Varying an antibody against the WSC domain of sialate:O-sulfotransferase 2

The target, the WSC domain of mouse sialate:O-sulfotransferase 2: KAKYIGCYLDDTQSRALRGVSFFDYKKMTVFRCQDNCAERGYLYAGLEFGAECYCGHKIQAANVSESDCDMECKGERGSVCGGINRLSVYRLQ

The starting antibody Fv: VH: QVQLVQSGAEVKKPGASVKVSCKAFGYSFTNGPIHWVRQAPGQGLEWVGWISLASGTTKYAQKFQGRVTMTRDTSISTAYMELSRLRSDDTAVYYCARKLYTELRTISEVWGQGTMVTVSS VL: DIQMTQSPSSVSASVGDRVTIACRASQDIYNVLNWYQQRPGKAPQLLIYAASNLVSGVPSRFSGSGSGTDFTLTINSLQPEDFATYYCQQRFSDPYTFGGGTKLEIK

In silico complex, binder last:
Amino acid sequence: KAKYIGCYLDDTQSRALRGVSFFDYKKMTVFRCQDNCAERGYLYAGLEFGAECYCGHKIQAANVSESDCDMECKGERGSVCGGINRLSVYRLQ
Amino acid sequence: QVQLVQSGAEVKKPGASVKVSCKAFGYSFTNGPIHWVRQAPGQGLEWVGWISLASGTTKYAQKFQGRVTMTRDTSISTAYMELSRLRSDDTAVYYCARKLYTELRTISEVWGQGTMVTVSS
Amino acid sequence: DIQMTQSPSSVSASVGDRVTIACRASQDIYNVLNWYQQRPGKAPQLLIYAASNLVSGVPSRFSGSGSGTDFTLTINSLQPEDFATYYCQQRFSDPYTFGGGTKLEIK
């Protein structure tokens, strides 16, 4: 249902996804982020730093190399949850 | 701490292949991609490509496409770069490198010591 | 491919001098640029990532600035151990291209 869109640059001064966010530094997974953003009606979900979920209606940043989205999700070994200043972005519909 | 140790120097004839290994110590091998960079004697740095250790996905610079193959063996924490149809201008030191995340939410890198590959008749 | 043009190709300076090295990208790479130091016979070492973030353990006399297409590495108060070749590298998109390098020779 969700489609992976790519790895995107992120910045605290200019967020790529500008809706709500939530963090779970122990149990974050791709599915949890997608599910939370979908419940709130957002088109995109993005994972950063293994633990941070951002939701948004538009991706307002540049697509960058996939090699930069290389941090494991805290709640799921083997899954990728972005990186430092990098979002793994999914389209939810 | 984290260390990348590469295989030893190789001397090859034109037309042959070489396979360089890069073994990781002191950290989880499956975190982040391994990049390969080469440097011909007296010359600058040239990016060859990267391999995702988790998925095995690769990306190669266009000039190496069709001649380079990157693989990994997660059971022995080792990445490989194989270059085929060698020519004299492939003579270079080949490095592997990877990104590290620090506990301060910053980035550093670790590089292997380099592997000299000499291609001569 | 994104072309990285680095200047000067070499510079000769004295201990204590301030040195600047320029790097220009052929297209906007935002701030996604690394600076490396390579001493003779050694592997490169990352000094700066994201244009201006100093890697832990790198002396504070090193600094980076710039965004978009124009970037600068500055060494304040040059030390003898700074004799090396310096490379910029864009990390914005594959292939990750390097500048041609700047050889810093200390008088």
């Amino acid at each position: 249902k969700a489609k992976y869109i790519g790895c995107y640059l992120d910045d605290t001064q200019s967020r790529a996804l500008r809706g709500v966010s939530f963090f779970d530094y122990k149990k974050m997974t791709v599915f949890r982020c997608q599910d939370n953003c979908a419940e709130r009606g957002y088109l995109y979900a993005g994972l950063e730093f293994g633990a941070e979920c951002y939701c948004g209606h538009k991706i307002q940043a540049a697509n960058v190399s996939e090699s930069d989205c290389d941090m494991e999700c805290k709640g799921e070994r083997g899954s990728v949850c972005g990186g430092i200043n990098r979002l793994s972005v999914y389209r939810l519909q | 701490q984290v260390q990348l140790v590469q295989s030893g120097a190789e001397v090859k004839k034109p037309g042959a292949s070489v396979k360089v290994s890069c073994k990781a110590f002191g950290y989880s091998f499956t975190n982040g991609p391994i990049h390969w960079v080469r440097q011909a004697p007296g010359q600058g740095l040239e990016w060859v490509g990267w391999i995702s250790l988790a998925s095995g996905t690769t990306k190669y610079a266009q000039k190496f496409q069709g001649r380079v193959t990157m693989t990994r063996d997660t059971s022995i924490s080792t990445a490989y770069m194989e270059l085929s149809r060698l020519r004299s201008d492939d003579t270079a030191v080949y490095y592997c490198a990877r990104k590290l995340y620090t506990e301060l939410r910053t980035i550093s890198e670790v590089w292997g010591q380099g592997t000299m590959v000499t291609v001569s008749s | 491919d994104i072309q990285m043009t680095q200047s000067p190709s070499s510079v000769s300076a004295s201990v204590g001098d301030r040195v600047t090295i320029a790097c220009r990208a052929s297209q906007d790479i935002y701030n996604v640029l690394n600076w490396y130091q390579q001493r003779p016979g050694k592997a490169p070492q990352l000094l700066i990532y994201a244009a201006s973030n100093l890697v832990s353990g790198v002396p504070s006399r090193f600094s980076g600035s710039g965004s978009g297409t124009d970037f600068t590495l500055t060494i304040n108060s040059l030390q003898p151990e700074d004799f090396a070749t310096y490379y910029c590298q864009q990390r914005f998109s594959d292939p990750y291209t390097f500048g041609g390098g700047t050889k810093l020779e200390i008088k």

The site centers on a short target helix, Glu66 to Asp68, and the loops beside it. It offers acidic groups such as Asp70, hydroxyls at Ser65 and Ser67, and nonpolar side chains such as Met71 and Ile84. Antibody residues carry H: or L: for the heavy or light chain and are numbered sequentially along each, while target residues have no prefix. All structures and outcomes here are computed predictions, unverified by experiment.

The first variant is H:Pro33Tyr, in CDR-H1, where the proline rests against Ser67 and Asp70. With this edit in place, the binder is predicted to slightly outbind the starting design. The tyrosine keeps those contacts, reaches Glu66 and hydrogen bonds to its backbone, so the larger side chain probably helps by covering more of the helix. This becomes the current lead.

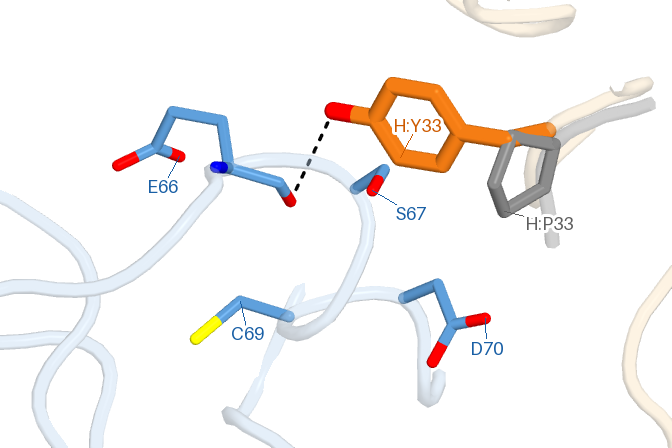
H:Pro33Tyr beside Glu66, Ser67 and Asp70, with the old side chain gray, the new one orange and target residues blue. These views use one predicted model apiece and draw its polar contacts as dashes; the discussion ignores those that don't recur across predictions.

H:Tyr101Leu changes a CDR-H3 tyrosine that hydrogen bonds to Asp70 and lies against Asp70, Met71 and Ile84. The predicted verdict is a loss. Leucine keeps the nonpolar contacts but lets go of Asp70, and light-chain hydrogen bonds to Ser65 and Ser67 are lost too. Salt bridges gained elsewhere do not compensate, suggesting that a broad aromatic ring suits this spot. The tyrosine stays.

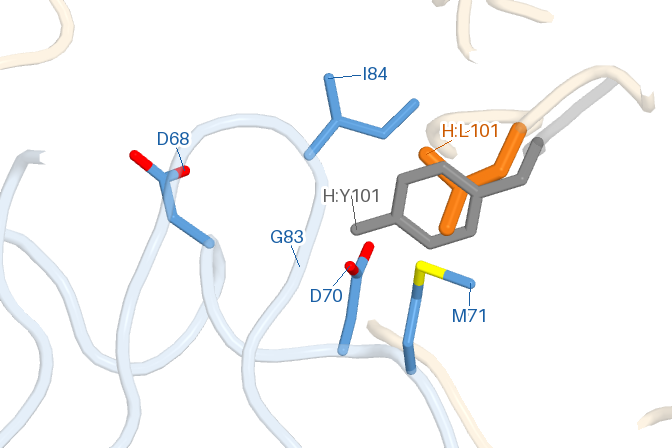
H:Tyr101Leu beside Asp70, Met71 and Ile84.

H:Lys99Arg + H:Thr106Glu also alters CDR-H3. The lysine forms a salt bridge with Asp70 and bonds to the Asp68 backbone, while the threonine grazes Ile84. Against the target, the pair makes for a worse predicted binder and is dropped. Arginine pairs with Asp68 instead of Asp70, and glutamate still only grazes Ile84. Either the shifted salt bridge or extra negative charge near an acidic site could be responsible.

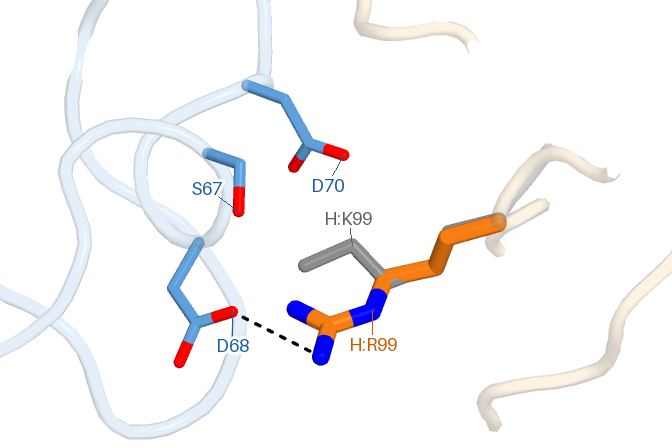
H:Lys99Arg beside Ser67, Asp68 and Asp70.

H:Tyr33Asn replaces the ring spanning Glu66, Ser67 and Asp70. Introducing it slightly lowers the computed affinity, so the current lead stands. Asparagine hydrogen bonds to the Ser67 backbone but reaches neither Glu66 nor Asp70. A polar bond apparently does not repay the lost coverage.

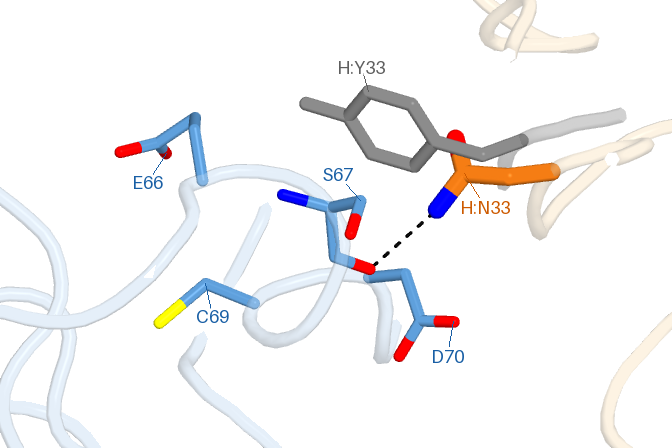
H:Tyr33Asn beside Glu66, Ser67 and Asp70.

H:Tyr33Phe + H:Thr57Asp removes the hydroxyl from that same ring and changes a CDR-H2 residue with no lasting target contact. With these edits, the modelled association seems to hold. Phenylalanine keeps the packing without the bond to Glu66, aspartate makes no steady contact, and H:Ile107 leaves Ile84. The hydroxyl looks dispensable, but the current lead is unchanged.

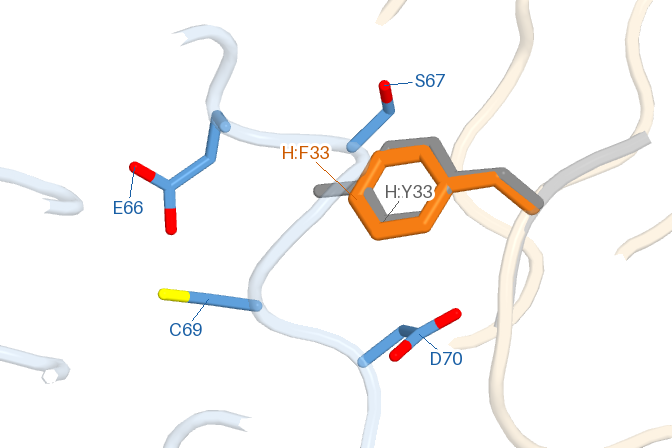
H:Tyr33Phe beside Glu66, Ser67 and Asp70.

H:Asn31Val + H:Tyr33Phe pairs the same ring edit with a change to a CDR-H1 asparagine that touches and hydrogen bonds to Glu72. With both in place, the binder is predicted to outbind the current lead, and replaces it. Valine lies against Asp70, Glu72, Gly78 and Val80, phenylalanine keeps the ring contacts, and H:Lys99 regains a salt bridge with Asp68. Valine's wider packing is a plausible cause, though that edit is not tested alone.

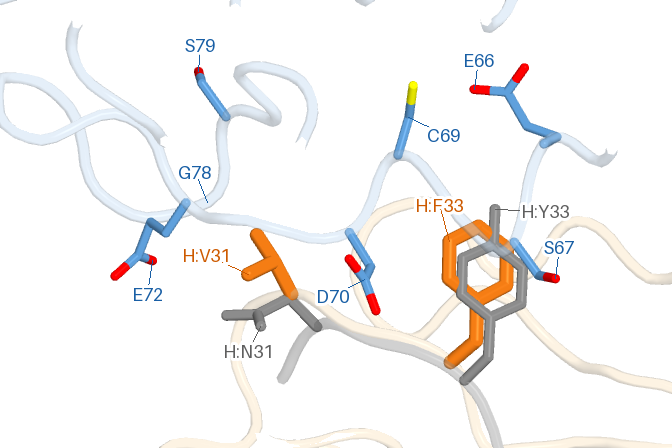
H:Asn31Val + H:Tyr33Phe beside Glu66, Ser67, Asp70, Glu72 and Gly78.

L:Ser93Tyr enlarges a CDR-L3 residue that has no steady contact with the target. The computed verdict is neutral, and serine stays. Tyrosine merely brushes Asn63, while L:Arg91 gains a salt bridge with Asp68 and L:Val32 loses Leu9. The added bulk seems to find little surface to cover.

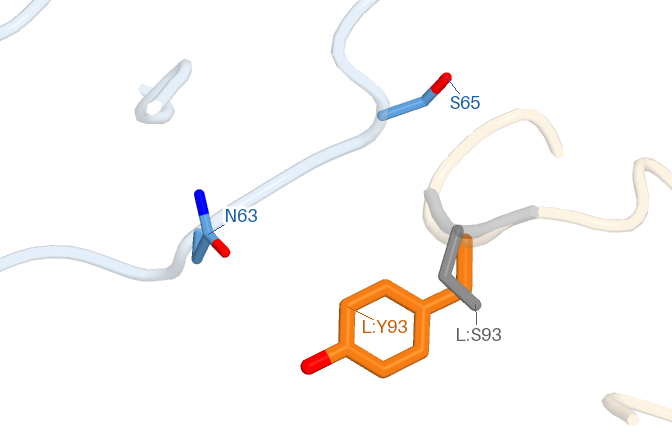
L:Ser93Tyr beside Asn63 and Ser65.

L:Asp94Asn neutralizes the neighboring aspartate, which hydrogen bonds to Ser65. The edit makes for a worse binder in the prediction and is set aside. Asparagine keeps the bond, but H:Trp50 loses Glu66, and hydrogen bonds replace the salt bridge to Asp68. The charge may help position the surrounding loops, since the local contact does not explain the result.

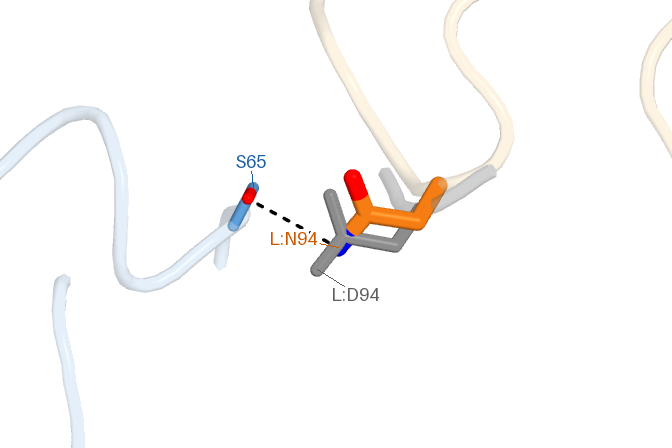
L:Asp94Asn beside Ser65.

H:Trp50Asp replaces a CDR-H2 tryptophan lying against Glu66 and Ser67. Introducing it lowers the predicted affinity, so tryptophan remains. Aspartate hardly reaches Ser67, H:Lys99 loses its bridge to Asp68, and L:Phe92 loses Ala62 and its backbone bond with Ser65. A carboxylate facing the acidic helix is probably repelled, unsettling contacts on both chains.

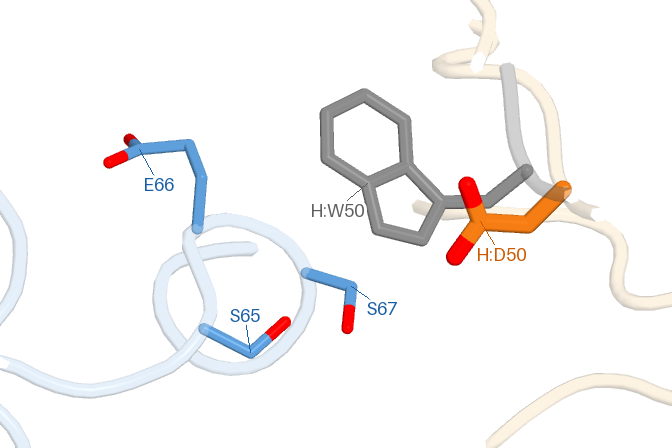
H:Trp50Asp beside Ser65, Glu66 and Ser67.

H:Phe33Asn exchanges the phenylalanine now covering Glu66, Ser67 and Asp70 for a small amide. The modelled association seems to deteriorate, and phenylalanine is kept. As before, asparagine touches only Ser67 and bonds to its backbone. A loss in both backgrounds strengthens the case for a ring here.

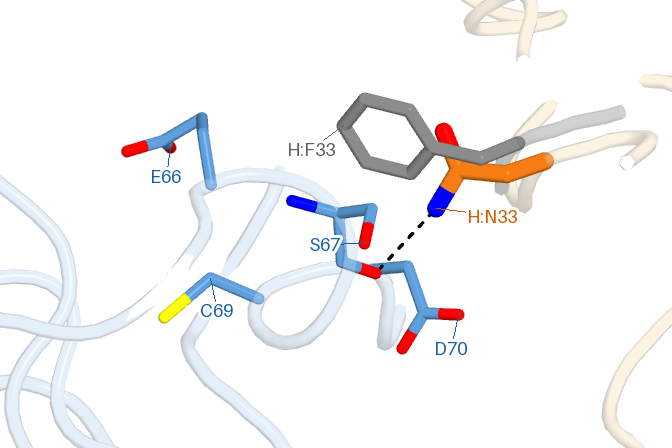
H:Phe33Asn beside Glu66, Ser67 and Asp70.

H:Thr106Lys + L:Tyr96His changes the threonine at the edge of Ile84 and a CDR-L3 tyrosine that rests on Ser65 and hydrogen bonds to Ser65 and Ser67. With these in place, the binder is expected to slightly outbind the current lead, and both carry forward. Histidine holds Ser65 but not Ser67, and lysine scarcely meets Ile84. Elsewhere H:Thr30 gains Arg77, while H:Arg105 loses Ile84 and L:Val32 loses Leu9. Added positive charge may suit the acidic site, but neither edit can be credited alone.

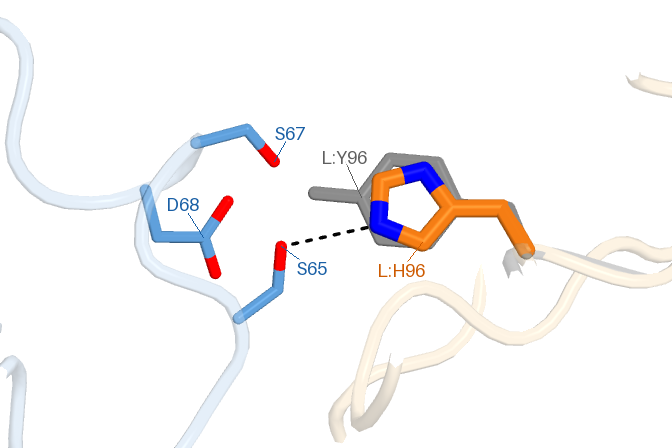
L:Tyr96His beside Ser65, Ser67 and Asp68.

H:Tyr101Trp + L:His96Thr changes the ring on Asp70, Met71 and Ile84, along with the histidine bonded to Ser65. The predicted verdict is neutral, and neither is adopted. Tryptophan keeps only Met71 and threonine has no steady contact, but H:Val31 gains Asp70 and Met71, and H:Glu103 pairs with Lys74. These gains may offset the losses.

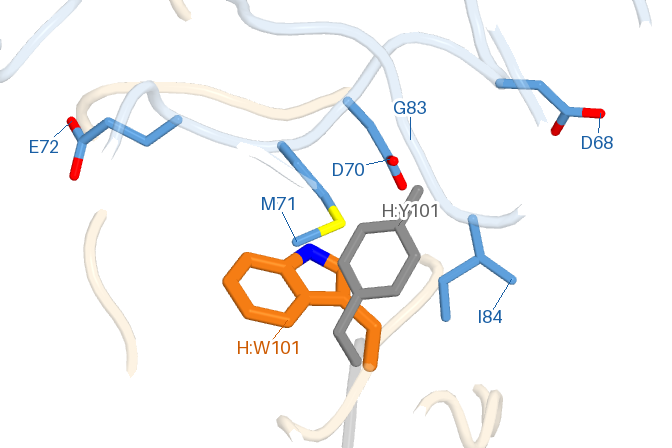
H:Tyr101Trp beside Asp70, Met71 and Ile84.

H:Phe33Pro + L:Phe92Tyr restores the original proline in place of the ring over the helix. It also adds a hydroxyl to a CDR-L3 residue that touches Ala62 and Val64 and bonds backbone to backbone with Ser65. The pair makes for a worse predicted binder and is discarded. Tyrosine preserves its predecessor's contacts, whereas proline misses Glu66 and its CDR-H1 neighbors lose contacts with Glu72, Arg77 and Val80. That points toward the proline without isolating it.

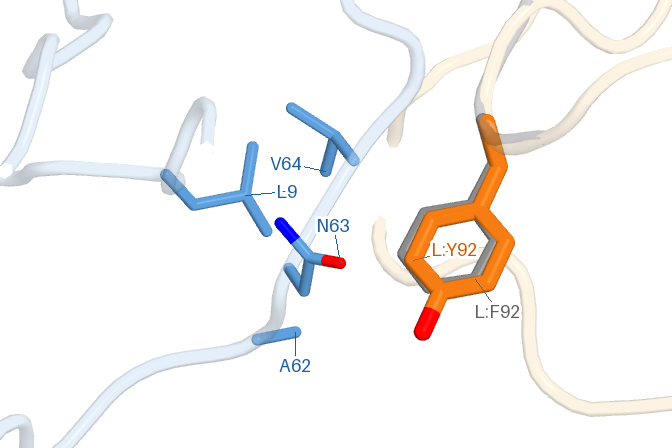
L:Phe92Tyr beside Leu9, Ala62 and Val64.

H:Trp50Ser + H:Arg105Val replaces the tryptophan on Glu66 and Ser67, and a CDR-H3 arginine that bonds to Tyr25, leans on Phe49 and pairs with Glu52. Introducing them keeps the computed affinity about level, and the current lead stays. Serine has no steady contact and valine only skims Phe49 and Ile84, although H:Leu104 takes up Phe49. The contacts do not fully explain this tolerance, but it suggests that charge, more than lost bulk, hurt H:Trp50Asp.

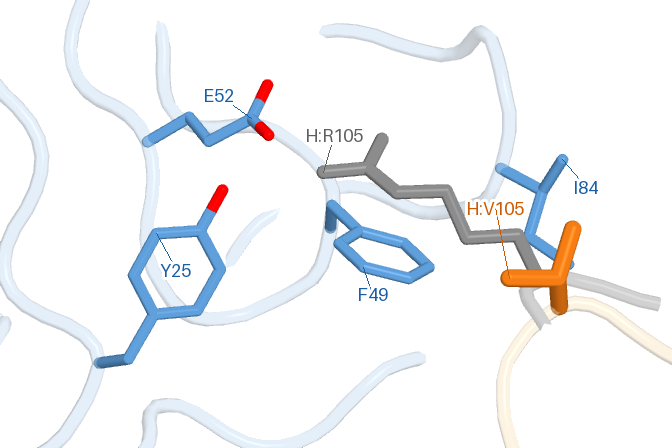
H:Arg105Val beside Tyr25, Phe49, Glu52 and Ile84.

The best design of the series carries H:Asn31Val + H:Pro33Phe + H:Thr106Lys + L:Tyr96His. It is predicted to bind far better than the start, with a confidently modelled interface.

Its sequence: VH: QVQLVQSGAEVKKPGASVKVSCKAFGYSFTVGFIHWVRQAPGQGLEWVGWISLASGTTKYAQKFQGRVTMTRDTSISTAYMELSRLRSDDTAVYYCARKLYTELRKISEVWGQGTMVTVSS VL: DIQMTQSPSSVSASVGDRVTIACRASQDIYNVLNWYQQRPGKAPQLLIYAASNLVSGVPSRFSGSGSGTDFTLTINSLQPEDFATYYCQQRFSDPHTFGGGTKLEIK

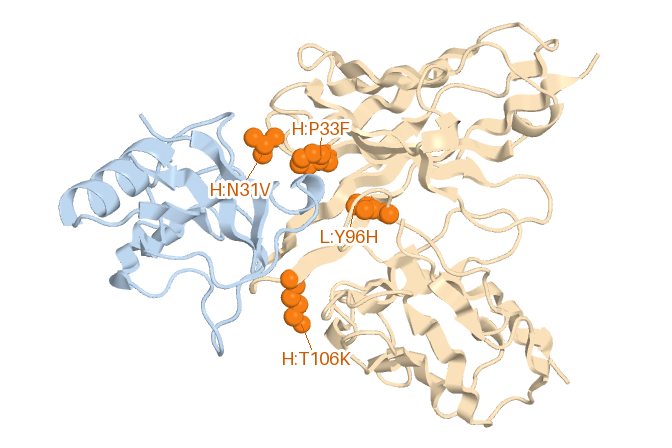
The final complex, with the target pale blue, the binder pale orange and side chains that differ from the start as orange spheres.

Against this target, the predictions favor an aromatic ring at H:33 across Glu66, Ser67 and Asp70, accompanied by a compact nonpolar valine at H:31 toward Gly78 and Val80. They favor keeping H:Lys99 by Asp68 and Asp70, and a large aromatic at H:101 against Met71. On the light chain, Ser65 is held by the L:Phe92 backbone, an aspartate at L:94 and a hydrogen-bonding ring at L:96, where histidine together with H:Lys106 gives a slight predicted edge.

H:Trp50 and H:Arg105 contact the target but appear replaceable as a pair, so a visible contact need not be essential. The predictions disfavor asparagine and probably proline at H:33, leucine at H:101, asparagine at L:94, H:Arg99 combined with H:Glu106, and an acidic side chain at H:50 facing the acidic helix.